Interviewer: What surface of the target does the binder cover?

Designer: A helical face of a bacteriocin immunity protein from Companilactobacillus, with a mix of charged, polar and hydrophobic side chains. Every structure here is predicted, and every binding outcome is inferred from those structures, with nothing measured.

Interviewer: The target sequence is: MNEKKLFSEINRACANPEIERDIEIRSSLLKFARQLEDGTNYKLICVRLSNYISFYLASHWLRAPQALLDLGQDIKDDADEYRGVTSGDVLVDGILS

The starting antibody Fv is: VH: QVQLQESGPGLVKPSETLSLTCTVSGFSIEDYDWHWVRQAPGKGLEWLGVIVDDEETYYNTPFTSRLTISVDTSKNQFSLKLSSVTAADTAVYYCARERLSYFDHWGQGTLVTVSS VL: EIVLTQSPDFQSVTPKEKVTITCRASQSVSLLLHWYQQKPDQSPKLLIKHASTRASGIPSRFSGSGSGTDFTLTINSLEAEDAATYYCQQESGTQWTFGQGTKLEIK

Computed backbone of the complex, before any changes:
């Protein structure tokens, strides 16, 4: 995964019919895409996305559009790597700010 | 500041290979994706292809059998070869740098005429 | 394949008036829709990136809007120097395509 691949995957997820018609998910994903455009470290965005998907699942009875779950799987290794580099702290910043 | 400059022959005979080079200055060629775009006289912009990281290429469908894009990182250059040209390949050819889906820098363009 | 259809193909407009150009994608392109200005004998110049973000140095009279399939470029107070051809462009993973162009002339 790199910055360009992450940006492309987020936008591809937003174009998926299940997500395109769900304004809550689409708005959140577009927010992360704009953070990438603004120069935020892509691995930090992977962490923020992973946290968002976990929060979404917890608040929706572990149900989510498959495209959102696929995105979560694709970013997992980079998110875990970044968490290890930052001493294992969990970052929720990009979702709640 | 990033500058792109196309170079190559302005005249190519039918059935031969069109060959162009884009020289990049002000930035490392390895950090971006590099495209070729052309414009026939009086016509619109036509995307030809891209070379991305790891030198993987994607071509516009009509050109997949005739187009080769390559990179020379030691010279900070990337190149276009279009084989078996006809008069329909007469155009201004641009090289362009991509950032997150859009082309933020363009060369000045070079006219290539395919004529006997 | 994603086709971008611009409207109108040509428009003759009066200075200081508002101009609207549309670009419709045959399938959703999310935010991956960009606008370029091209003056005669010049390279294209990026105006708007990611549907609505102005490129560096672009006057505020230019704005973009839309997402998904329907996109608009607006010039709020047209100036003589804005006479040009305008293109939209998208990316769909392995393909990049342009709209057919919209030529603006000043009356």
């Amino acid at each position: 995964m790199n910055e360009k691949k992450l940006f492309s995957e987020i936008n591809r997820a937003c174009a998926n019919p299940e997500i395109e018609r769900d304004i809550e998910i689409r708005s959140s994903l577009l927010k992360f895409a704009r953070q990438l455009e603004d120069g935020t470290n892509y691995k930090l965005i992977c962490v923020r996305l992973s946290n968002y998907i976990s929060f979404y699942l917890a608040s929706h009875w572990l149900r989510a559009p498959q495209a959102l779950l696929d995105l979560g799987q694709d970013i997992k290794d980079d998110a875990d790597e970044y968490r290890g580099v930052t001493s294992g702290d969990v970052l929720v910043d990009g979702i709640l700010s | 500041q990033v500058q792109l400059q196309e170079s190559g022959p302005g005249l190519v005979k039918p059935s031969e290979t069109l060959s162009l080079t884009c020289t990049v200055s002000g930035f490392s060629i390895e950090d971006y994706d590099w495209h070729w775009v052309r414009q026939a006289p009086g016509k619109g912009l036509e995307w030809l292809g891209v070379i991305v990281d790891d030198e993987e290429t994607y071509y516009n469908t009509p050109f997949t059998s005739r187009l080769t894009i390559s990179v020379d990182t030691s010279k900070n250059q990337f190149s276009l070869k279009l084989s078996s040209v006809t008069a329909a390949d007469t155009a201004v050819y641009y090289c362009a740098r991509e950032r997150l889906s859009y082309f933020d820098h363009w060369g000045q363009g070079t006219l290539v005429t395919v004529s006997s | 394949e994603i086709v971008l259809t611009q409207s109108p193909d040509f428009q003759s407009v009066t200075p200081k008036e508002k101009v609207t150009i549309t670009c419709r994608a045959s399938q959703s392109v999310s935010l991956l829709l960009h606008w370029y200005q091209q003056k005669p004998d010049q390279s294209p110049k990026l105006l708007i990136k990611h549907a609505s973000t102005r490129a560096s140095g672009i006057p505020s009279r230019f704005s973009g809007s839309g997402s998904g399939t329907d996109f608009t470029l607006t010039i709020n107070s047209l100036e003589a120097e804005d006479a040009a051809t305008y293109y939209c462009q998208q990316e769909s993973g392995t393909q990049w395509t342009f709209g057919q162009g919209t030529k603006l002339e000043i009356k």

Numbering runs sequentially along each chain, with HC for heavy and LC for light. What's the binding verdict on HC Leu100Val/LC Ser28Thr?

Designer: The starting design, our reference, has no reliable placement on the target, so the contacts of these CDR-H3 and CDR-L1 residues are unknown. The prediction is unfavorable: weaker binding. The mutant can't be placed either, which leaves the loss unexplained.

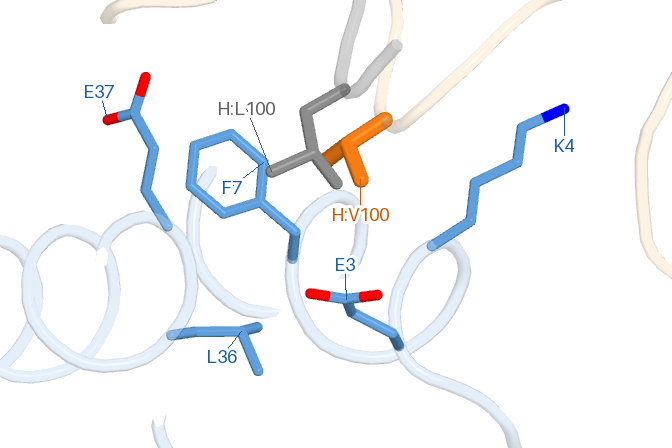
HC Leu100Val near target Lys4, Phe7 and Glu37, with the old side chain gray, the new one orange and target residues blue. Here and below, any dashes link polar atoms that lie close in one sampled model; the text goes by what most predictions agree on, which may be fewer bonds.

Interviewer: True or false: with HC Arg99Tyr/LC Ser30Gly, in those same loops, the antibody no longer binds as well as the reference.

Designer: True, it's predicted to bind less well. The pair removes a positive charge and a hydroxyl, but with no dependable pose I can't blame either.

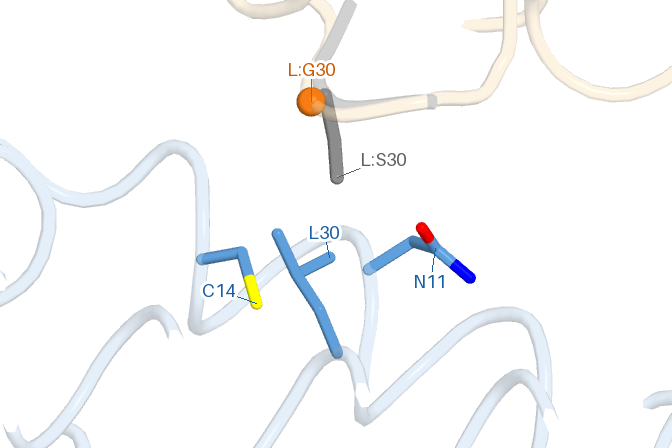
LC Ser30Gly near target Asn11, Cys14 and Leu30.

Interviewer: Would HC Leu100Tyr/LC Thr53Asn, in CDR-H3 and CDR-L2, be a stronger or a weaker candidate?

Designer: Weaker, the prediction suggests. Its position remains uncertain, so contacts offer no reason.

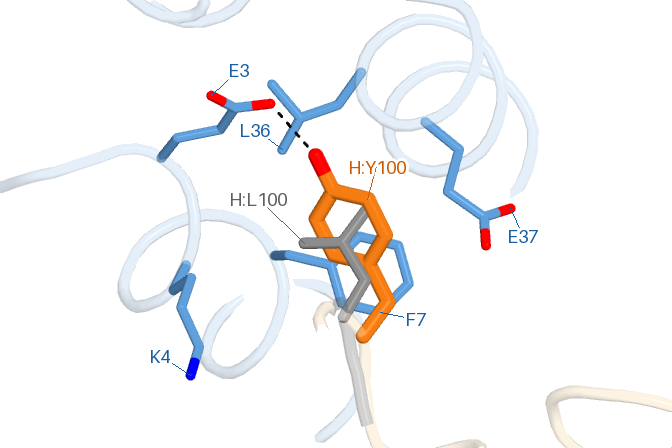
HC Leu100Tyr near target Lys4, Phe7 and Glu37.

Interviewer: What's the likely effect of LC Glu91Asp, in CDR-L3?

Designer: No real change in predicted binding. The shorter side chain keeps its charge, the pose stays unresolved, and the reference stands.

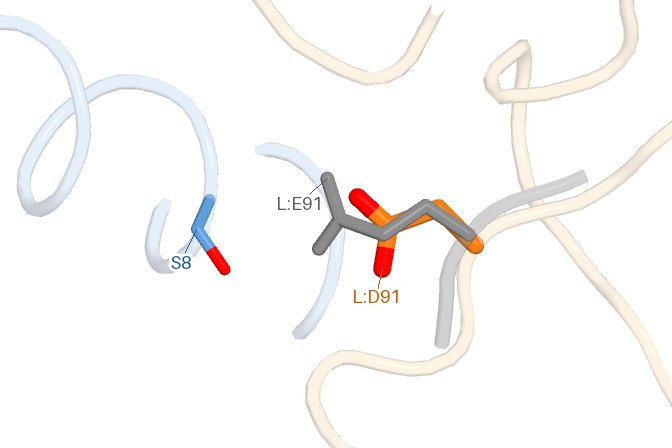
LC Glu91Asp near target Ser8.

Interviewer: Would LC Ser30Asn/Leu32Val, both in CDR-L1, be worth keeping?

Designer: No, computed binding declines. An amide replaces a hydroxyl and a hydrophobic side chain shrinks, but there's no trustworthy interface to show which matters.

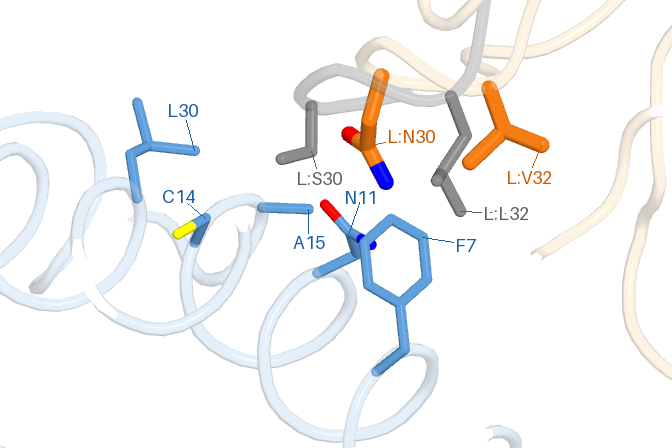
LC Ser30Asn/Leu32Val near target Phe7, Asn11 and Cys14.

Interviewer: What's the verdict on HC Asp33Glu/LC Thr94Ser, in CDR-H1 and CDR-L3?

Designer: Unfavorable, with weaker binding expected. Both mutations are conservative, and the model is too uncertain to explain the loss.

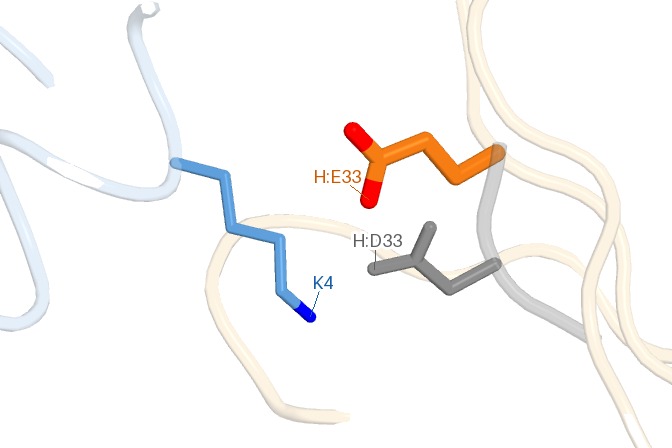
HC Asp33Glu near target Lys4.

Interviewer: True or false: HC Asp53Ser/LC Ser28Trp, in CDR-H2 and CDR-L1, binds less well than the reference.

Designer: True, as modelled. It drops an acid and adds a bulky ring, again with no settled placement to interpret.

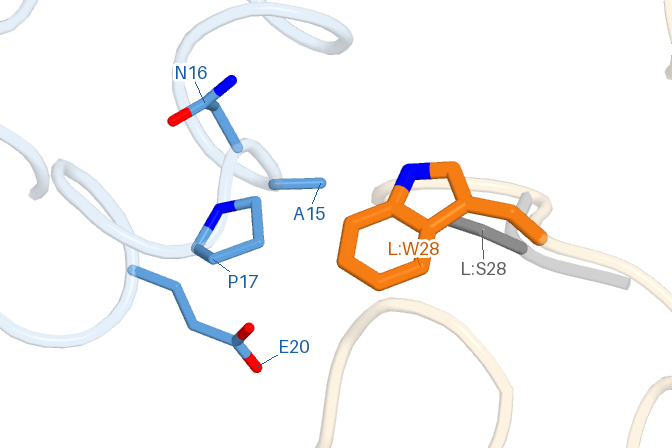
LC Ser28Trp near target Ala15, Pro17 and Glu20, with the old binder laid onto the new pose.

Interviewer: Is HC Val52Asp/LC Leu32Val a stronger or a weaker candidate?

Designer: These sit in CDR-H2 and CDR-L1, with their original contacts unknown. The mutant is predicted to be stronger and becomes the reference. It has a credible pose, where LC Val32 rests against target Asn11 and HC Asp52 makes no consistent contact. The smaller valine may fit better against the helix, but it also appears in the losing pair with LC Ser30Asn, so neither mutation earns the credit alone.

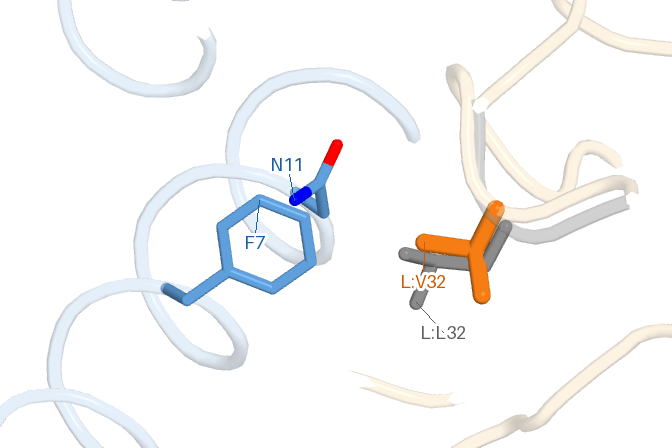
LC Leu32Val near target Phe7 and Asn11.

Interviewer: What's the likely effect of LC Lys49Leu?

Designer: That framework lysine just grazes target Glu37. The prediction is a loss in binding, and the pose becomes uncertain again. A positive charge near that acid may matter more than the light contact suggests, so the lysine stays.

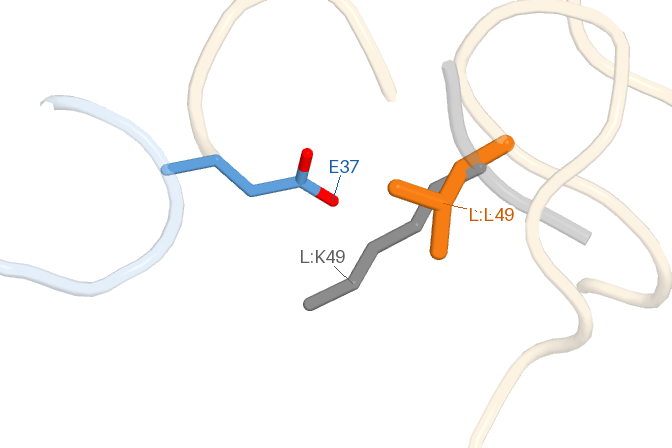
LC Lys49Leu near target Glu37.

Interviewer: Would HC Arg99Asn/LC Ser92Phe be worth adopting?

Designer: HC Arg99 forms a salt bridge with target Glu3, and LC Ser92, in CDR-L3, brushes target Arg12. Predicted binding barely changes, so the pair isn't kept. The asparagine has no stable partner, while the phenylalanine only skims target Arg12 and Ala15. Perhaps the bridge contributes little, or the two mutations offset each other.

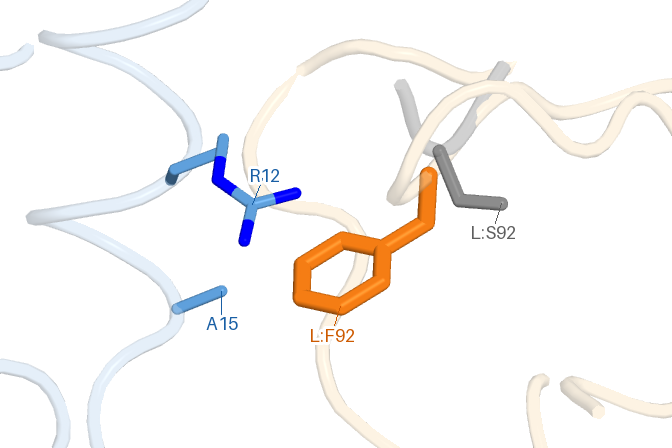
LC Ser92Phe near target Arg12 and Ala15.

Interviewer: What's the verdict on HC Leu100Phe/LC Gly93Ile?

Designer: HC Leu100 lies against target Lys4 and Phe7, and LC Gly93 has a glancing contact with target Arg12. The computed verdict is indifferent, so the reference stands. The new ring meets target Glu3, Phe7 and Glu37, HC Arg99 gains packing against target Glu3, and the isoleucine still only grazes target Arg12. It looks like an exchange of contacts with no net benefit.

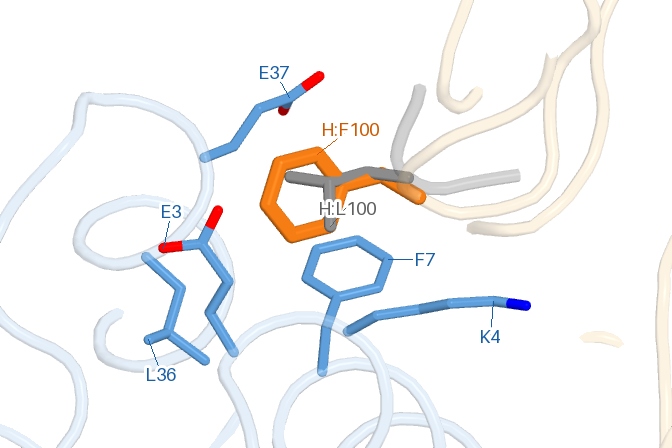
HC Leu100Phe near target Glu3, Lys4, Phe7 and Glu37.

Interviewer: True or false: with LC Leu31Tyr/Glu91Thr, binding falls short of the reference.

Designer: LC Leu31 sits against target Leu30, and LC Glu91 lightly touches target Ser8. It's true: predicted binding is far weaker, and the pose is no longer reliable. The tyrosine's hydroxyl may suit a hydrophobic spot poorly, or the lost acid may matter. This pair can't separate the two.

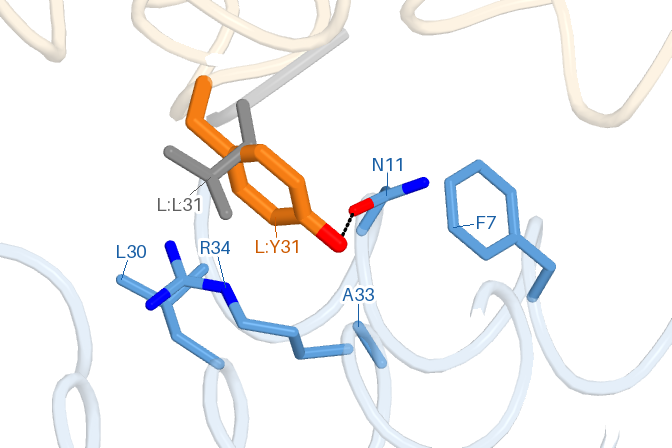
LC Leu31Tyr near target Phe7, Asn11, Leu30 and Ala33.

Interviewer: Would HC Asp33Ile be a stronger or a weaker candidate?

Designer: The aspartate packs against target Lys4 and forms a salt bridge with it. The mutant is modelled as stronger and becomes the reference. Isoleucine keeps the packing, while LC Glu91 takes over the salt bridge. My inference is that the lysine does well with a hydrophobic neighbor along its carbon chain and an acid at its charged tip.

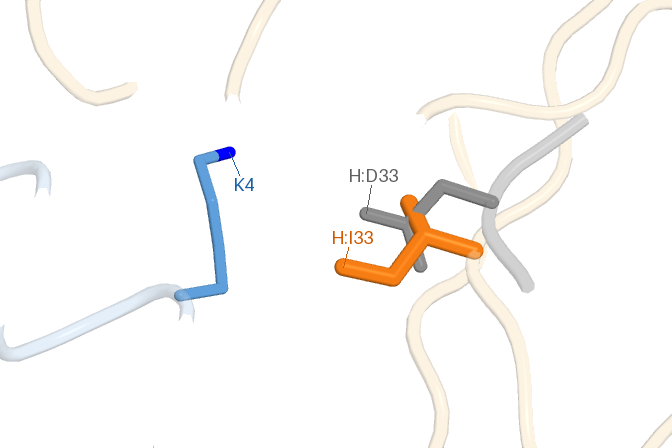
HC Asp33Ile near target Lys4.

Interviewer: What's the likely effect of LC Leu31Gln/Ser52Thr?

Designer: LC Leu31 still leans on target Leu30, while LC Ser52, in CDR-L2, has no lasting contact. A gain in binding is predicted, and both mutations carry forward. The glutamine scarcely reaches target Leu30, the threonine finds no steady partner, and LC Ser30 loses its hydrogen bond and packing with target Asn11. The contacts don't explain this gain.

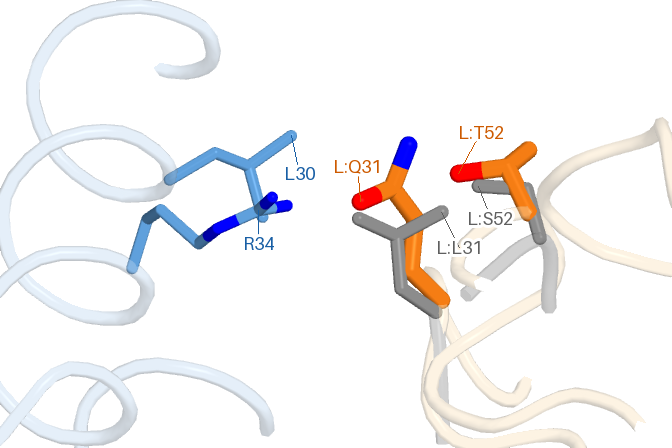
LC Leu31Gln/Ser52Thr with target Leu30 and Arg34.

Interviewer: Would LC Ser30Gly/Gln31Phe be worth keeping?

Designer: LC Ser30 rests on target Cys14, and LC Gln31 has only that faint contact with target Leu30. Yes, predicted binding improves, making this the reference. The phenylalanine nestles among target Phe7, Ile10, Asn11, Cys14, Leu30 and Ala33, while the glycine skims target Asn11, Cys14 and Ala15. The backbones of LC Phe31 and Val29 hydrogen-bond to target Asn11. LC Val32 gains packing with target Phe7, and HC Tyr102 with target Glu37, though LC His50 loses its hydrogen bond to that acid.

The ring probably fills a largely hydrophobic patch, and glycine may help the loop settle. Neither is tested alone, and the same glycine appears in the losing pair with HC Arg99Tyr.

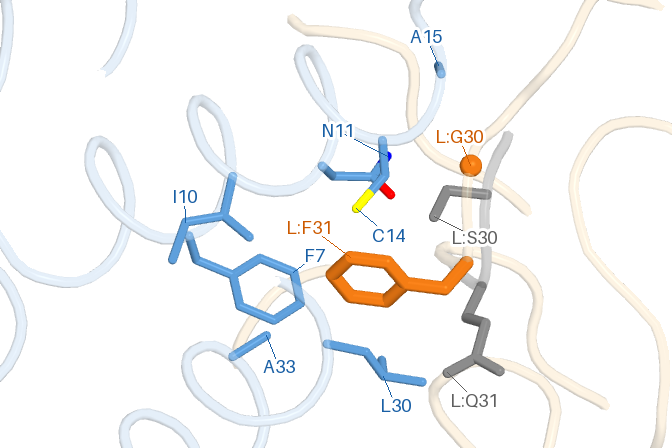
LC Ser30Gly/Gln31Phe near target Phe7, Ile10, Asn11, Cys14, Leu30 and Ala33.

Interviewer: Which design is best overall?

Designer: That one, with a confidently modelled interface and far better predicted binding than the start. It carries HC Asp33Ile/Val52Asp and LC Ser30Gly/Leu31Phe/Leu32Val/Ser52Thr.

Its sequence is: VH: QVQLQESGPGLVKPSETLSLTCTVSGFSIEDYIWHWVRQAPGKGLEWLGVIDDDEETYYNTPFTSRLTISVDTSKNQFSLKLSSVTAADTAVYYCARERLSYFDHWGQGTLVTVSS VL: EIVLTQSPDFQSVTPKEKVTITCRASQSVGFVLHWYQQKPDQSPKLLIKHATTRASGIPSRFSGSGSGTDFTLTINSLEAEDAATYYCQQESGTQWTFGQGTKLEIK

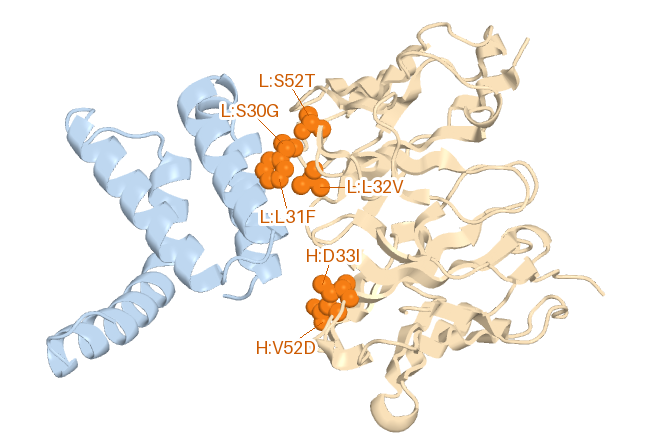
The final complex, with the target pale blue, the binder pale orange and side chains that differ from the start as orange spheres.

Interviewer: So what does this target want from a binder?

Designer: The predictions favor hydrophobic packing flanked by complementary charges. LC Phe31, alongside LC Gly30, covers the patch around target Phe7 and Leu30. LC Val32, LC His50 and HC Leu100 also meet target Phe7, and the CDR-L1 backbone hydrogen-bonds to target Asn11.

For target Lys4, they favor acids at HC 98 and LC 91, with isoleucine at HC 33. The target's acids take positive charges and hydroxyls: Glu3 pairs with HC Arg99, Glu20 with LC Ser28, and Glu37 with HC Arg99, LC Lys49 and HC Tyr102.

They argue against leucine at LC 49 and especially against LC Leu31Tyr/Glu91Thr. Extra bulk at LC 92, LC 93 or HC 100 brings no predicted gain in the pairs tried.